The target is a pyridoxamine 5'-phosphate oxidase family protein from Flavobacteriaceae.

Target sequence: MPKYLSKVECLKEIKREYVAKLGYISKESPFIVPITYFYDEKENSIIAFSTFGHKIESMREKAAVCLYLDKIVSVKEWKTILIHGEYEELDKIDHEFYLEKLGQGVKDILNIKDQKNTREMEEFSNVKFLKGDPIVFQIKIWDITGRFMG

Starting minibinder sequence: GSSSSSESRREARESVEQLEQLVADHPDGDYSEDDVSQALEYAFVAFNLAANNGDLDVLRRLGEALAKYFKSR

The two are predicted to dock like this:
């Protein structure tokens, strides 16, 4: 029978992952796309970036979003996490501030992944970072629900 | 397919190499605003691709390059 993850357990999985599925609303229709991210523990938020496009335009209009992660090994062993949150664009932040946040995010990911080697790649290379001004945003976490079996 | 994944891995390595070279070119830490902007672009491209690819070697190099950047600054 599936059980609930504690908030601490949910945040642990969020810290160890770096790809998730972002849900947003555009004109009353839901959309889901993959994003790369890192968790900012001090602000308790998800940091990600993008170039301008449909999701940025949509989230500027309606900031309520969700973020979904899973790890499914088998029908008897899996975890899922659903985050409800709010898009907030990080405006006018110094480029060195972004570099510092990114450096810390990379360090955190490496500390976790070095203890657990290679995970099989989910091919989510749909997002290409093109030259131009990056839009850096956060998802302020309102609610986290996690479930698991195994 | 797999060729697309191979190109993405190559691009991630190239981006972190460009960041490493930028840091090496500034041993006194005298980065211009254009240099900082370029470092940000290289770092974000490397992060996006390597994180998406699960390329821990590139992520490790990225972390080291950023550490050197801030040490020289």
């Amino acid at each position: 029978m599936p059980k609930y993850l504690s908030k601490v357990e949910c945040l642990k999985e969020i810290k160890r992952e770096y790809v998730a599925k972002l849900g947003y609303i555009s004109k009353e229709s839901p959309f889901i796309v993959p994003i790369t991210y890192f968790y900012d523990e001090k602000e308790n938020s998800i940091i990600a970036f993008s170039t301008f496009g449909h999701k940025i335009e949509s989230m500027r209009e309606k900031a309520a979003v969700c973020l979904y992660l899973d790890k499914i090994v088998s029908v008897k062993e899996w975890k899922t996490i659903l985050i409800h949150g709010e898009y907030e664009e990080l405006d006018k932040i110094d480029h060195e501030f972004y570099l510092e946040k990114l450096g810390q995010g990379v360090k955190d990911i490496l500390n976790i992944k070095d203890q657990k080697n290679t995970r099989e790649m989910e091919e989510f290379s749909n997002v290409k970072f093109l030259k131009g001004d990056p839009i850096v945003f956060q998802i302020k976490i309102w609610d986290i629900t996690g479930r698991f079996m195994g | 397919g797999s060729s697309s994944s191979s190109e993405s891995r190559r691009e991630a390595r190239e981006s972190v190499e460009q960041l490493e070279q930028l840091v090496a070119d500034h041993p006194d830490g005298d980065y211009s605003e254009d240099d900082v902007s370029q470092a940000l672009e290289y770092a974000f491209v490397a992060f996006n691709l390597a994180a998406n690819n699960g390329d821990l070697d590139v992520l490790r190099r990225l972390g080291e390059a950023l550490a050197k950047y801030f040490k020289s600054r």

Every structure and binding outcome described here is a computed prediction rather than a measurement.

## Positions 33, 39 and 48

Do the binder edits Glu33 to Ser, Ala39 to Ile and Asn48 to Glu reduce binding? Yes, predicted binding falls, so the starting design remains the running best.

In the binder's second helix, Ile39 packs against the target's Leu99, which alanine only grazed, while position 33 makes no lasting contact either way. Glu48 rests on the target's Thr36 and Phe49 but lacks asparagine's hydrogen bond to Thr36. The binder's Arg60 also loses its salt bridge to the target's Asp114. These losses may outweigh the added packing.

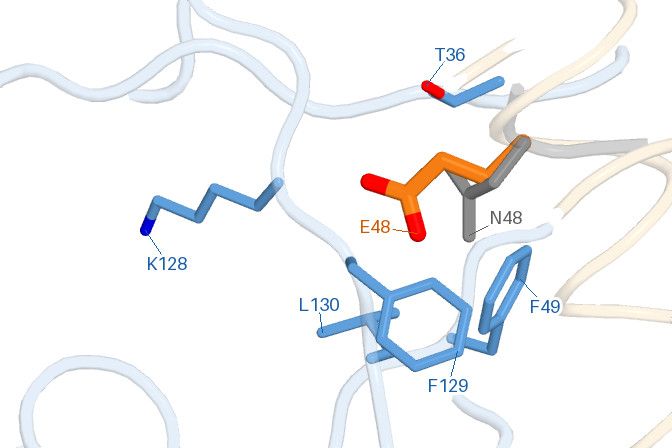
Asn48 to Glu near the target's Thr36 and Phe49, with the old side chain gray, the new one orange and target residues blue. Throughout, dashed lines are the polar contacts of just the one model drawn; the text goes by what most predictions agree on, which may be fewer bonds.

## Positions 36, 43 and 54

Is combining Val36 to Met, Ala43 to Met and Gly54 to Leu bad news for binding? Yes, the prediction is much worse.

The model cannot place this mutant reliably. Val36 had packed against the target's His95 and Glu96, Ala43 had brushed its Leu99 and Leu102, and Gly54, in a loop, had brushed its Met121. Every replacement is larger, so crowding is plausible.

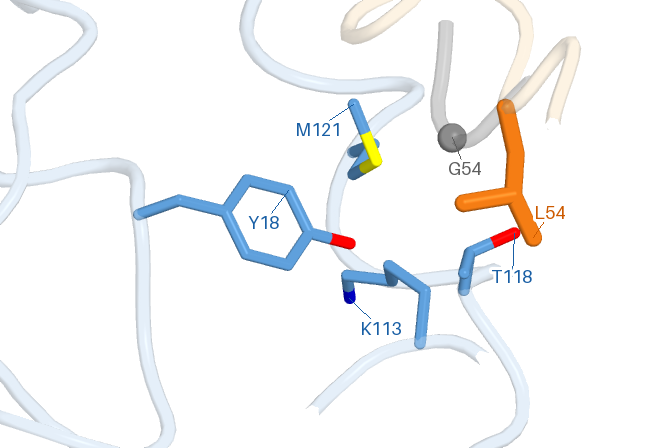
Gly54 to Leu near the target's Tyr18 and Met121.

## Positions 39 and 51

Which way do Ala39 to Val and Ala51 to Arg shift affinity? Sharply downward, in the prediction.

No dependable binding arrangement emerges. Ala51 had rested against the target's Tyr18, where a long, charged arginine may be hard to accommodate, though the extra bulk near the target's Leu99 could also contribute.

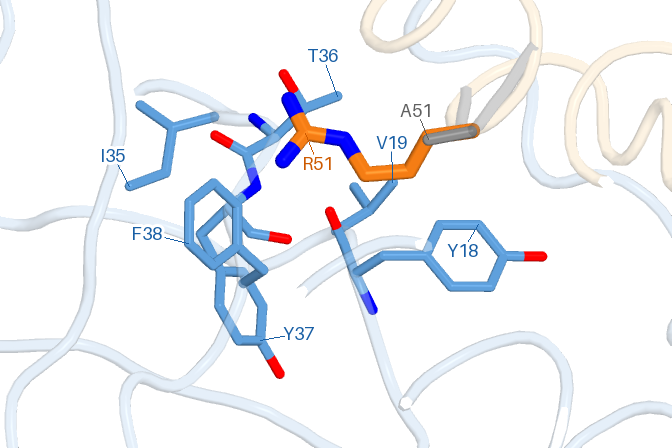
Ala51 to Arg near the target's Tyr18 and Val19, with the mutant laid onto the earlier design's pose.

## Positions 41 and 47

Does the mutant with Glu41 to Pro and Phe47 to Arg bind more tightly or more loosely than the running best? More loosely, the model predicts.

The binder shifts position. Phe47 had sat among the target's Tyr37, Phe38, Leu102, Val106 and Ile109; arginine keeps all but Tyr37, yet brings a charge into greasy surroundings. Pro41 gains packing on the target's Phe49 and Pro134, but proline can strain a helix. Either could be costly.

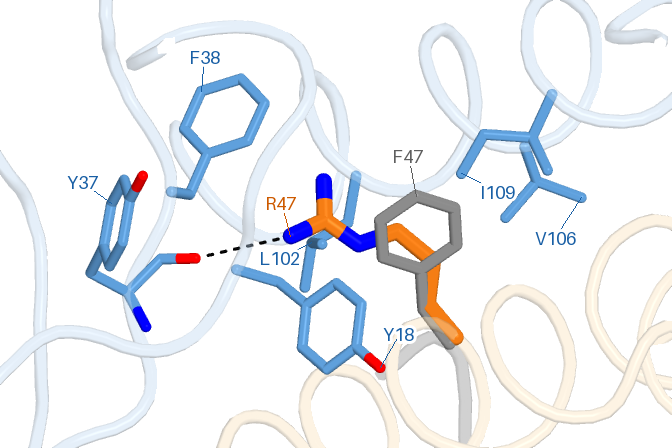
Phe47 to Arg among the target's Phe38, Leu102, Val106 and Ile109, with the old binder laid onto the new pose.

## Positions 47, 51 and 62

Do Phe47 to Tyr, Ala51 to Leu and Leu62 to Ala reduce binding? Yes, it is expected to weaken.

The mutant's placement is uncertain. Tyrosine adds a polar hydroxyl to the ring in the hydrophobic pocket, leucine adds bulk beside the target's Tyr18, and alanine shortens a third-helix side chain that leaned on the target's Val106. Their effects cannot be separated.

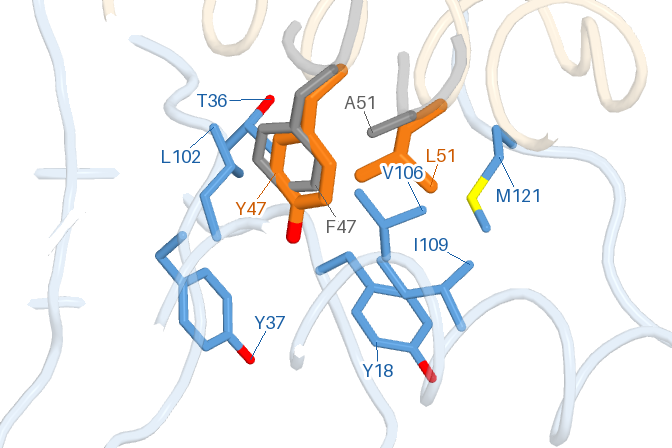
Phe47 to Tyr and Ala51 to Leu near the target's Tyr18, Tyr37 and Val106.

## Positions 40 and 70

Are Leu40 to Arg and Phe70 to Tyr bad news for binding? Yes, the predicted result is worse.

Again the model finds no convincing fit. Leu40 had packed on the target's His95, Tyr98 and Leu99, and Phe70 on its Leu99 and Glu100. Both edits put more polar groups around Leu99, which probably prefers nonpolar cover.

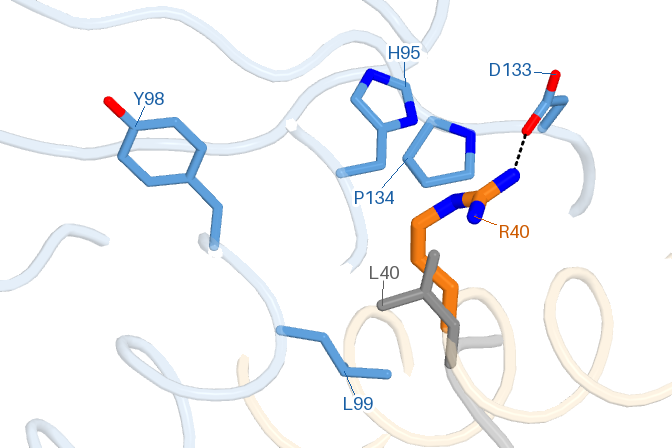
Leu40 to Arg near the target's His95, Tyr98 and Leu99.

## Positions 35, 40 and 48

In which direction do Asp35 to Leu, Leu40 to Val and Asn48 to Glu move affinity? Upward, by prediction, and this mutant becomes the running best.

Glu48 now keeps the hydrogen bond to the target's Thr36 and packs on its Phe129 as well as Phe49. The smaller Val40 retains only the target's His95, while the binder's Leu66 picks up Leu99. Position 35 has no stable contact before or after. Asn48 to Glu also appeared in the first mutant, so its value may depend on the accompanying edits.

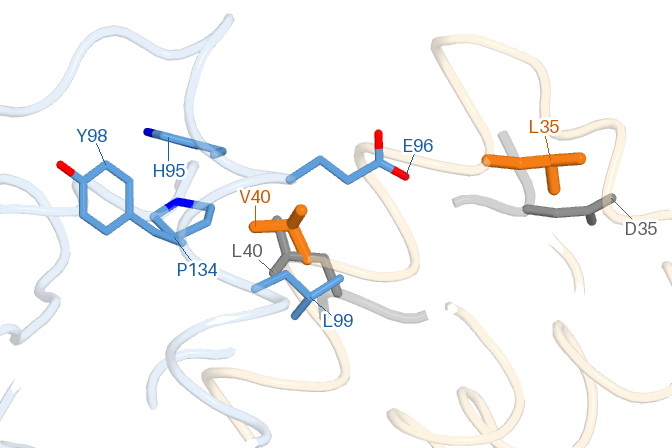
Leu40 to Val and Asp35 to Leu, with the target's His95, Tyr98 and Leu99.

## Positions 52 and 70

With Asn52 to Lys and Phe70 to His, is binding tighter or looser than for the running best? Far looser, in the model.

Asn52 had hydrogen-bonded to the target's Thr36 and, backbone to backbone, to its Phe124; lysine only skims the surface. The binder's Glu48 loses its bond to Thr36 too. His70 gains a hydrogen bond to the backbone of the target's Glu100 but lets go of Glu96. The disrupted bonding around Thr36 is a plausible cause.

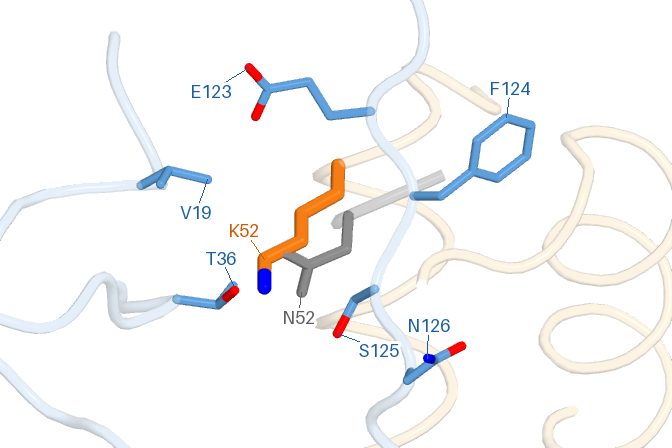
Asn52 to Lys near the target's Thr36, Glu123 and Phe124.

## Positions 44 and 60

Do Phe44 to Thr and Arg60 to Val reduce binding? Yes, the predicted loss is large.

Phe44 had packed against the target's Phe49, Leu99, Leu102 and Val136. Threonine hydrogen-bonds to the target's Tyr98 and touches Pro134, but seems too small to fill the space. The binder shifts, and its Glu48 loses the bond to the target's Thr36. Position 60 only grazes the target's Leu110 in either form.

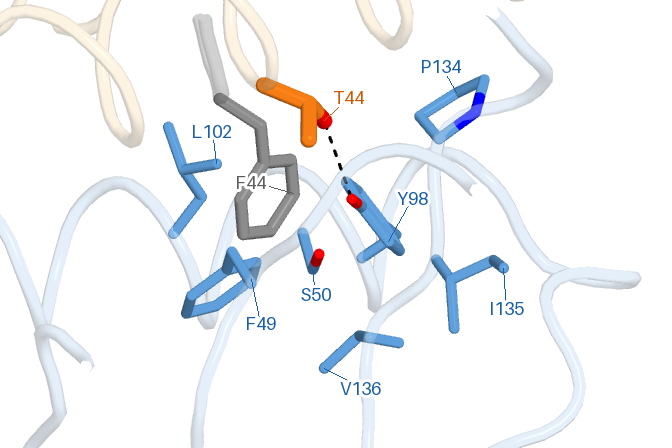
Phe44 to Thr near the target's Phe49, Tyr98 and Pro134.

## Positions 5, 7 and 53

Are Ser5 to Asp, Glu7 to Met and Asn53 to Asp bad news for binding? Yes, the model expects it to weaken.

Positions 5 and 7, in the first helix, and position 53 make at most glancing contact. The new aspartates replace residues near the target's Glu123, so repulsion is possible, and the binder's Glu48 loses its bond to the target's Thr36. The contacts offer little further explanation.

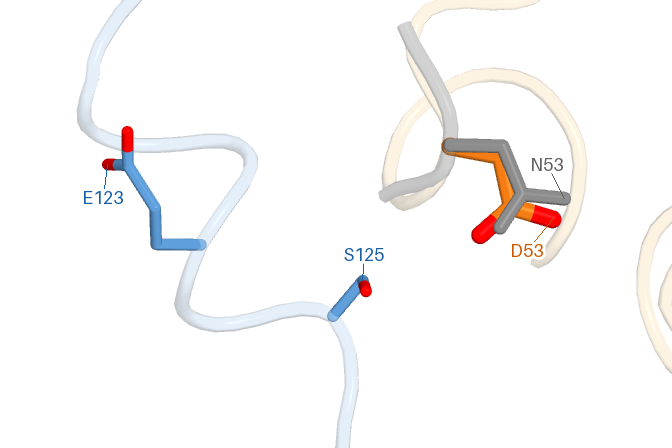
Asn53 to Asp near the target's Glu123 and Ser125.

## Positions 40, 41 and 48

Which way do Val40 to Gln, Glu41 to Phe and Glu48 to Ser shift affinity? Downward, according to the model.

Gln40 adds a hydrogen bond to the target's His95 and packing on Leu99, and Phe41 settles on the target's Pro134. Ser48 still bonds to the target's Thr36 but no longer reaches Phe49, and the binder's Phe70 leaves the target's Glu96. With gains beside losses, the cause is unclear.

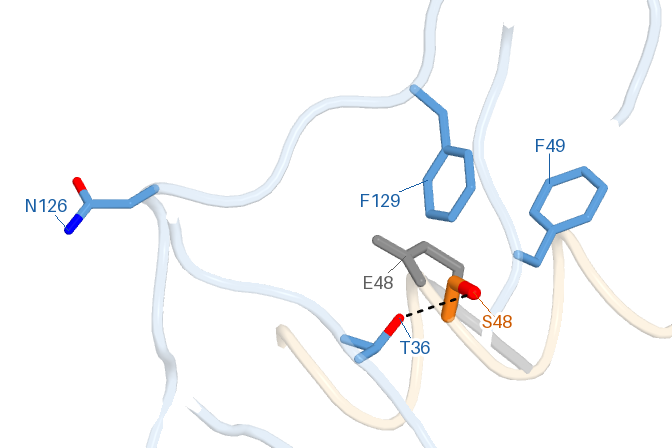
Glu48 to Ser near the target's Thr36, Phe49 and Phe129.

## Positions 47 and 53

Does the mutant with Phe47 to His and Asn53 to Pro bind more tightly or more loosely than the running best? Much more loosely, by prediction.

The model cannot settle on a placement. Histidine is smaller and more polar than the ring that nestled against the target's Phe38, Leu102, Val106 and Ile109. Proline may also disturb the end of the binder's second helix.

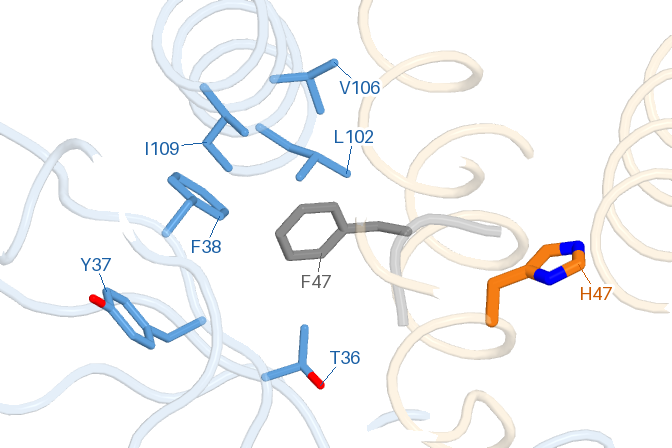
Phe47 to His near the target's Phe38, Leu102 and Val106, with the mutant laid onto the earlier design's pose.

## Positions 32 and 44

Do Ser32 to Thr and Phe44 to His reduce binding? No, predicted binding rises, making this the running best.

His44 keeps packing on the target's Phe49, trades Leu99, Leu102 and Val136 for Thr36, and hydrogen-bonds to Tyr98. As the binder shifts, its Val40 gains the target's Phe49 and Tyr98, and its Ala43 meets Leu102. Threonine at 44 also bonded to Tyr98, so combining that bond with a ring may be what helps. Loop position 32 makes no lasting contact, though an indirect effect is possible.

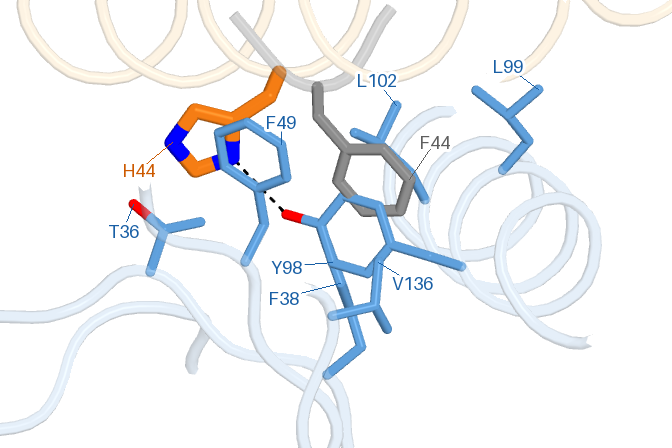
Phe44 to His near the target's Thr36, Phe49 and Tyr98.

## Positions 11 and 47

Are Glu11 to Lys and Phe47 to His bad news for binding? Yes, the prediction is far worse.

No reliable fit is found. Glu11 had no persistent target contact, whereas Phe47 touched the target's Tyr18, Thr36, Phe38, Leu102, Val106 and Ile109. Histidine at 47 has now fared badly with different companion edits, suggesting that this pocket needs a nonpolar ring.

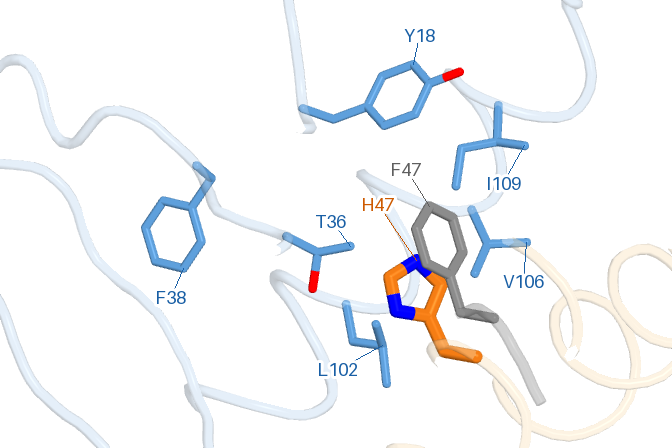
Phe47 to His near the target's Tyr18, Phe38 and Ile109.

## Positions 41 and 51

In which direction do Glu41 to Arg and Ala51 to Leu move affinity? Upward, the model predicts, and both edits join the running best.

Glu41 had only brushed the target. Arg41 hydrogen-bonds to the backbone of the target's Leu130 and Gly132 and packs on Pro134; its long side chain is well suited to reaching backbone carbonyls. Leu51 makes only light contact, replacing alanine's packing on the target's Tyr18. Arginine is therefore the likelier contributor, though it is not tested alone.

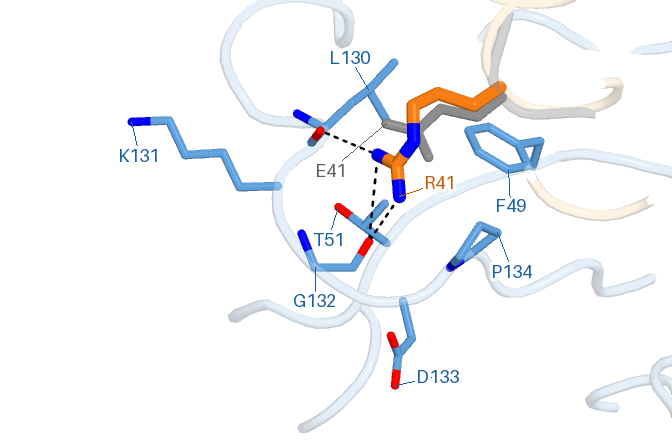
Glu41 to Arg near the target's Leu130, Gly132 and Pro134.

## Positions 43, 49 and 70

With Ala43 to Val, Leu49 to Ser and Phe70 to Leu, is binding tighter or looser than for the running best? Far looser, as modelled.

Ser49 gives up leucine's packing on the target's Val127, and Leu70 loses the target's Glu96. Val43 adds contact with the target's Leu99, but its bulk may displace neighbours: the binder's Val40 leaves the target's Phe49, and Arg41 loses its bond to the target's Leu130.

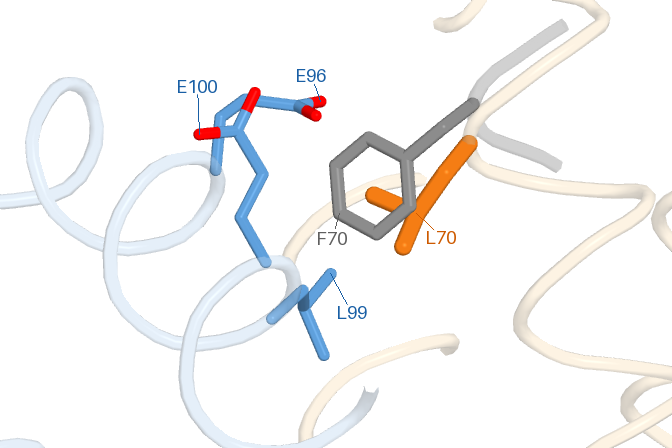
Phe70 to Leu near the target's Glu96, Leu99 and Glu100.

## Positions 37 and 52

Do Ser37 to Trp and Asn52 to Lys reduce binding? Yes, predicted binding drops.

Trp37 spreads across the target's Lys92, His95, Asp133 and Pro134 but forfeits serine's hydrogen bond to His95, and the binder's Arg41 comes off Pro134. Lys52 packs on the target's Ser125, which asparagine only brushed. Broader contact apparently fails to repay the losses.

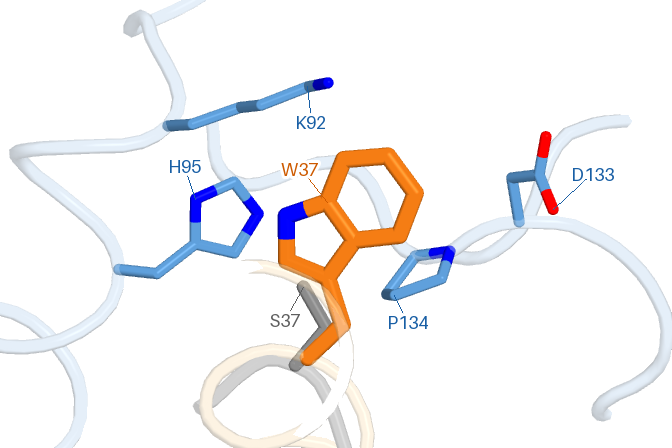
Ser37 to Trp near the target's Lys92, His95, Asp133 and Pro134.

## The resulting design

The overall best carries Ser32 to Thr, Asp35 to Leu, Leu40 to Val, Glu41 to Arg, Phe44 to His, Asn48 to Glu and Ala51 to Leu. Its interface is confidently modelled, and it is predicted to bind far better than the starting design.

Final sequence: GSSSSSESRREARESVEQLEQLVADHPDGDYTEDLVSQAVRYAHVAFELALNNGDLDVLRRLGEALAKYFKSR

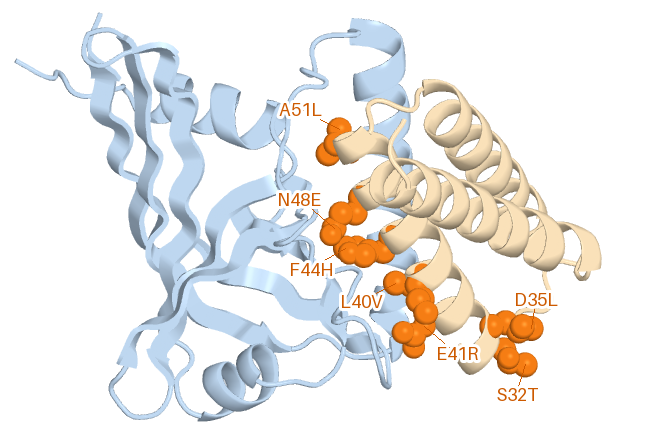
The whole final complex, with the target pale blue, the binder pale orange and side chains that differ from the start as orange spheres.

## What this target wants

The predictions favor a hydrophobic anchor flanked by hydrogen bonds along the binder's second helix. Phe47 fills the pocket lined by the target's Phe38, Leu102, Val106 and Ile109. His44 offers a ring that can bond to the target's Tyr98, Glu48 bonds to its Thr36 and the backbone of Asn126, Arg41 reaches its Leu130 and Gly132 backbone, and Ser37 bonds to its His95.

Compact nonpolar side chains suit binder positions 36, 40 and 43, while Leu49 covers the target's Val127. From the third helix, Leu59 and Leu62 pack on the target's Val106, and Tyr69 and Phe70 on its Glu96 and Leu99.

The predictions discourage polar or charged replacements at binder positions 40 and 47, a small residue at 44, extra bulk at 37 or 43, lysine at 52, proline in the second helix and replacing Phe70. Because the edits always come in groups, each of these preferences is an inference.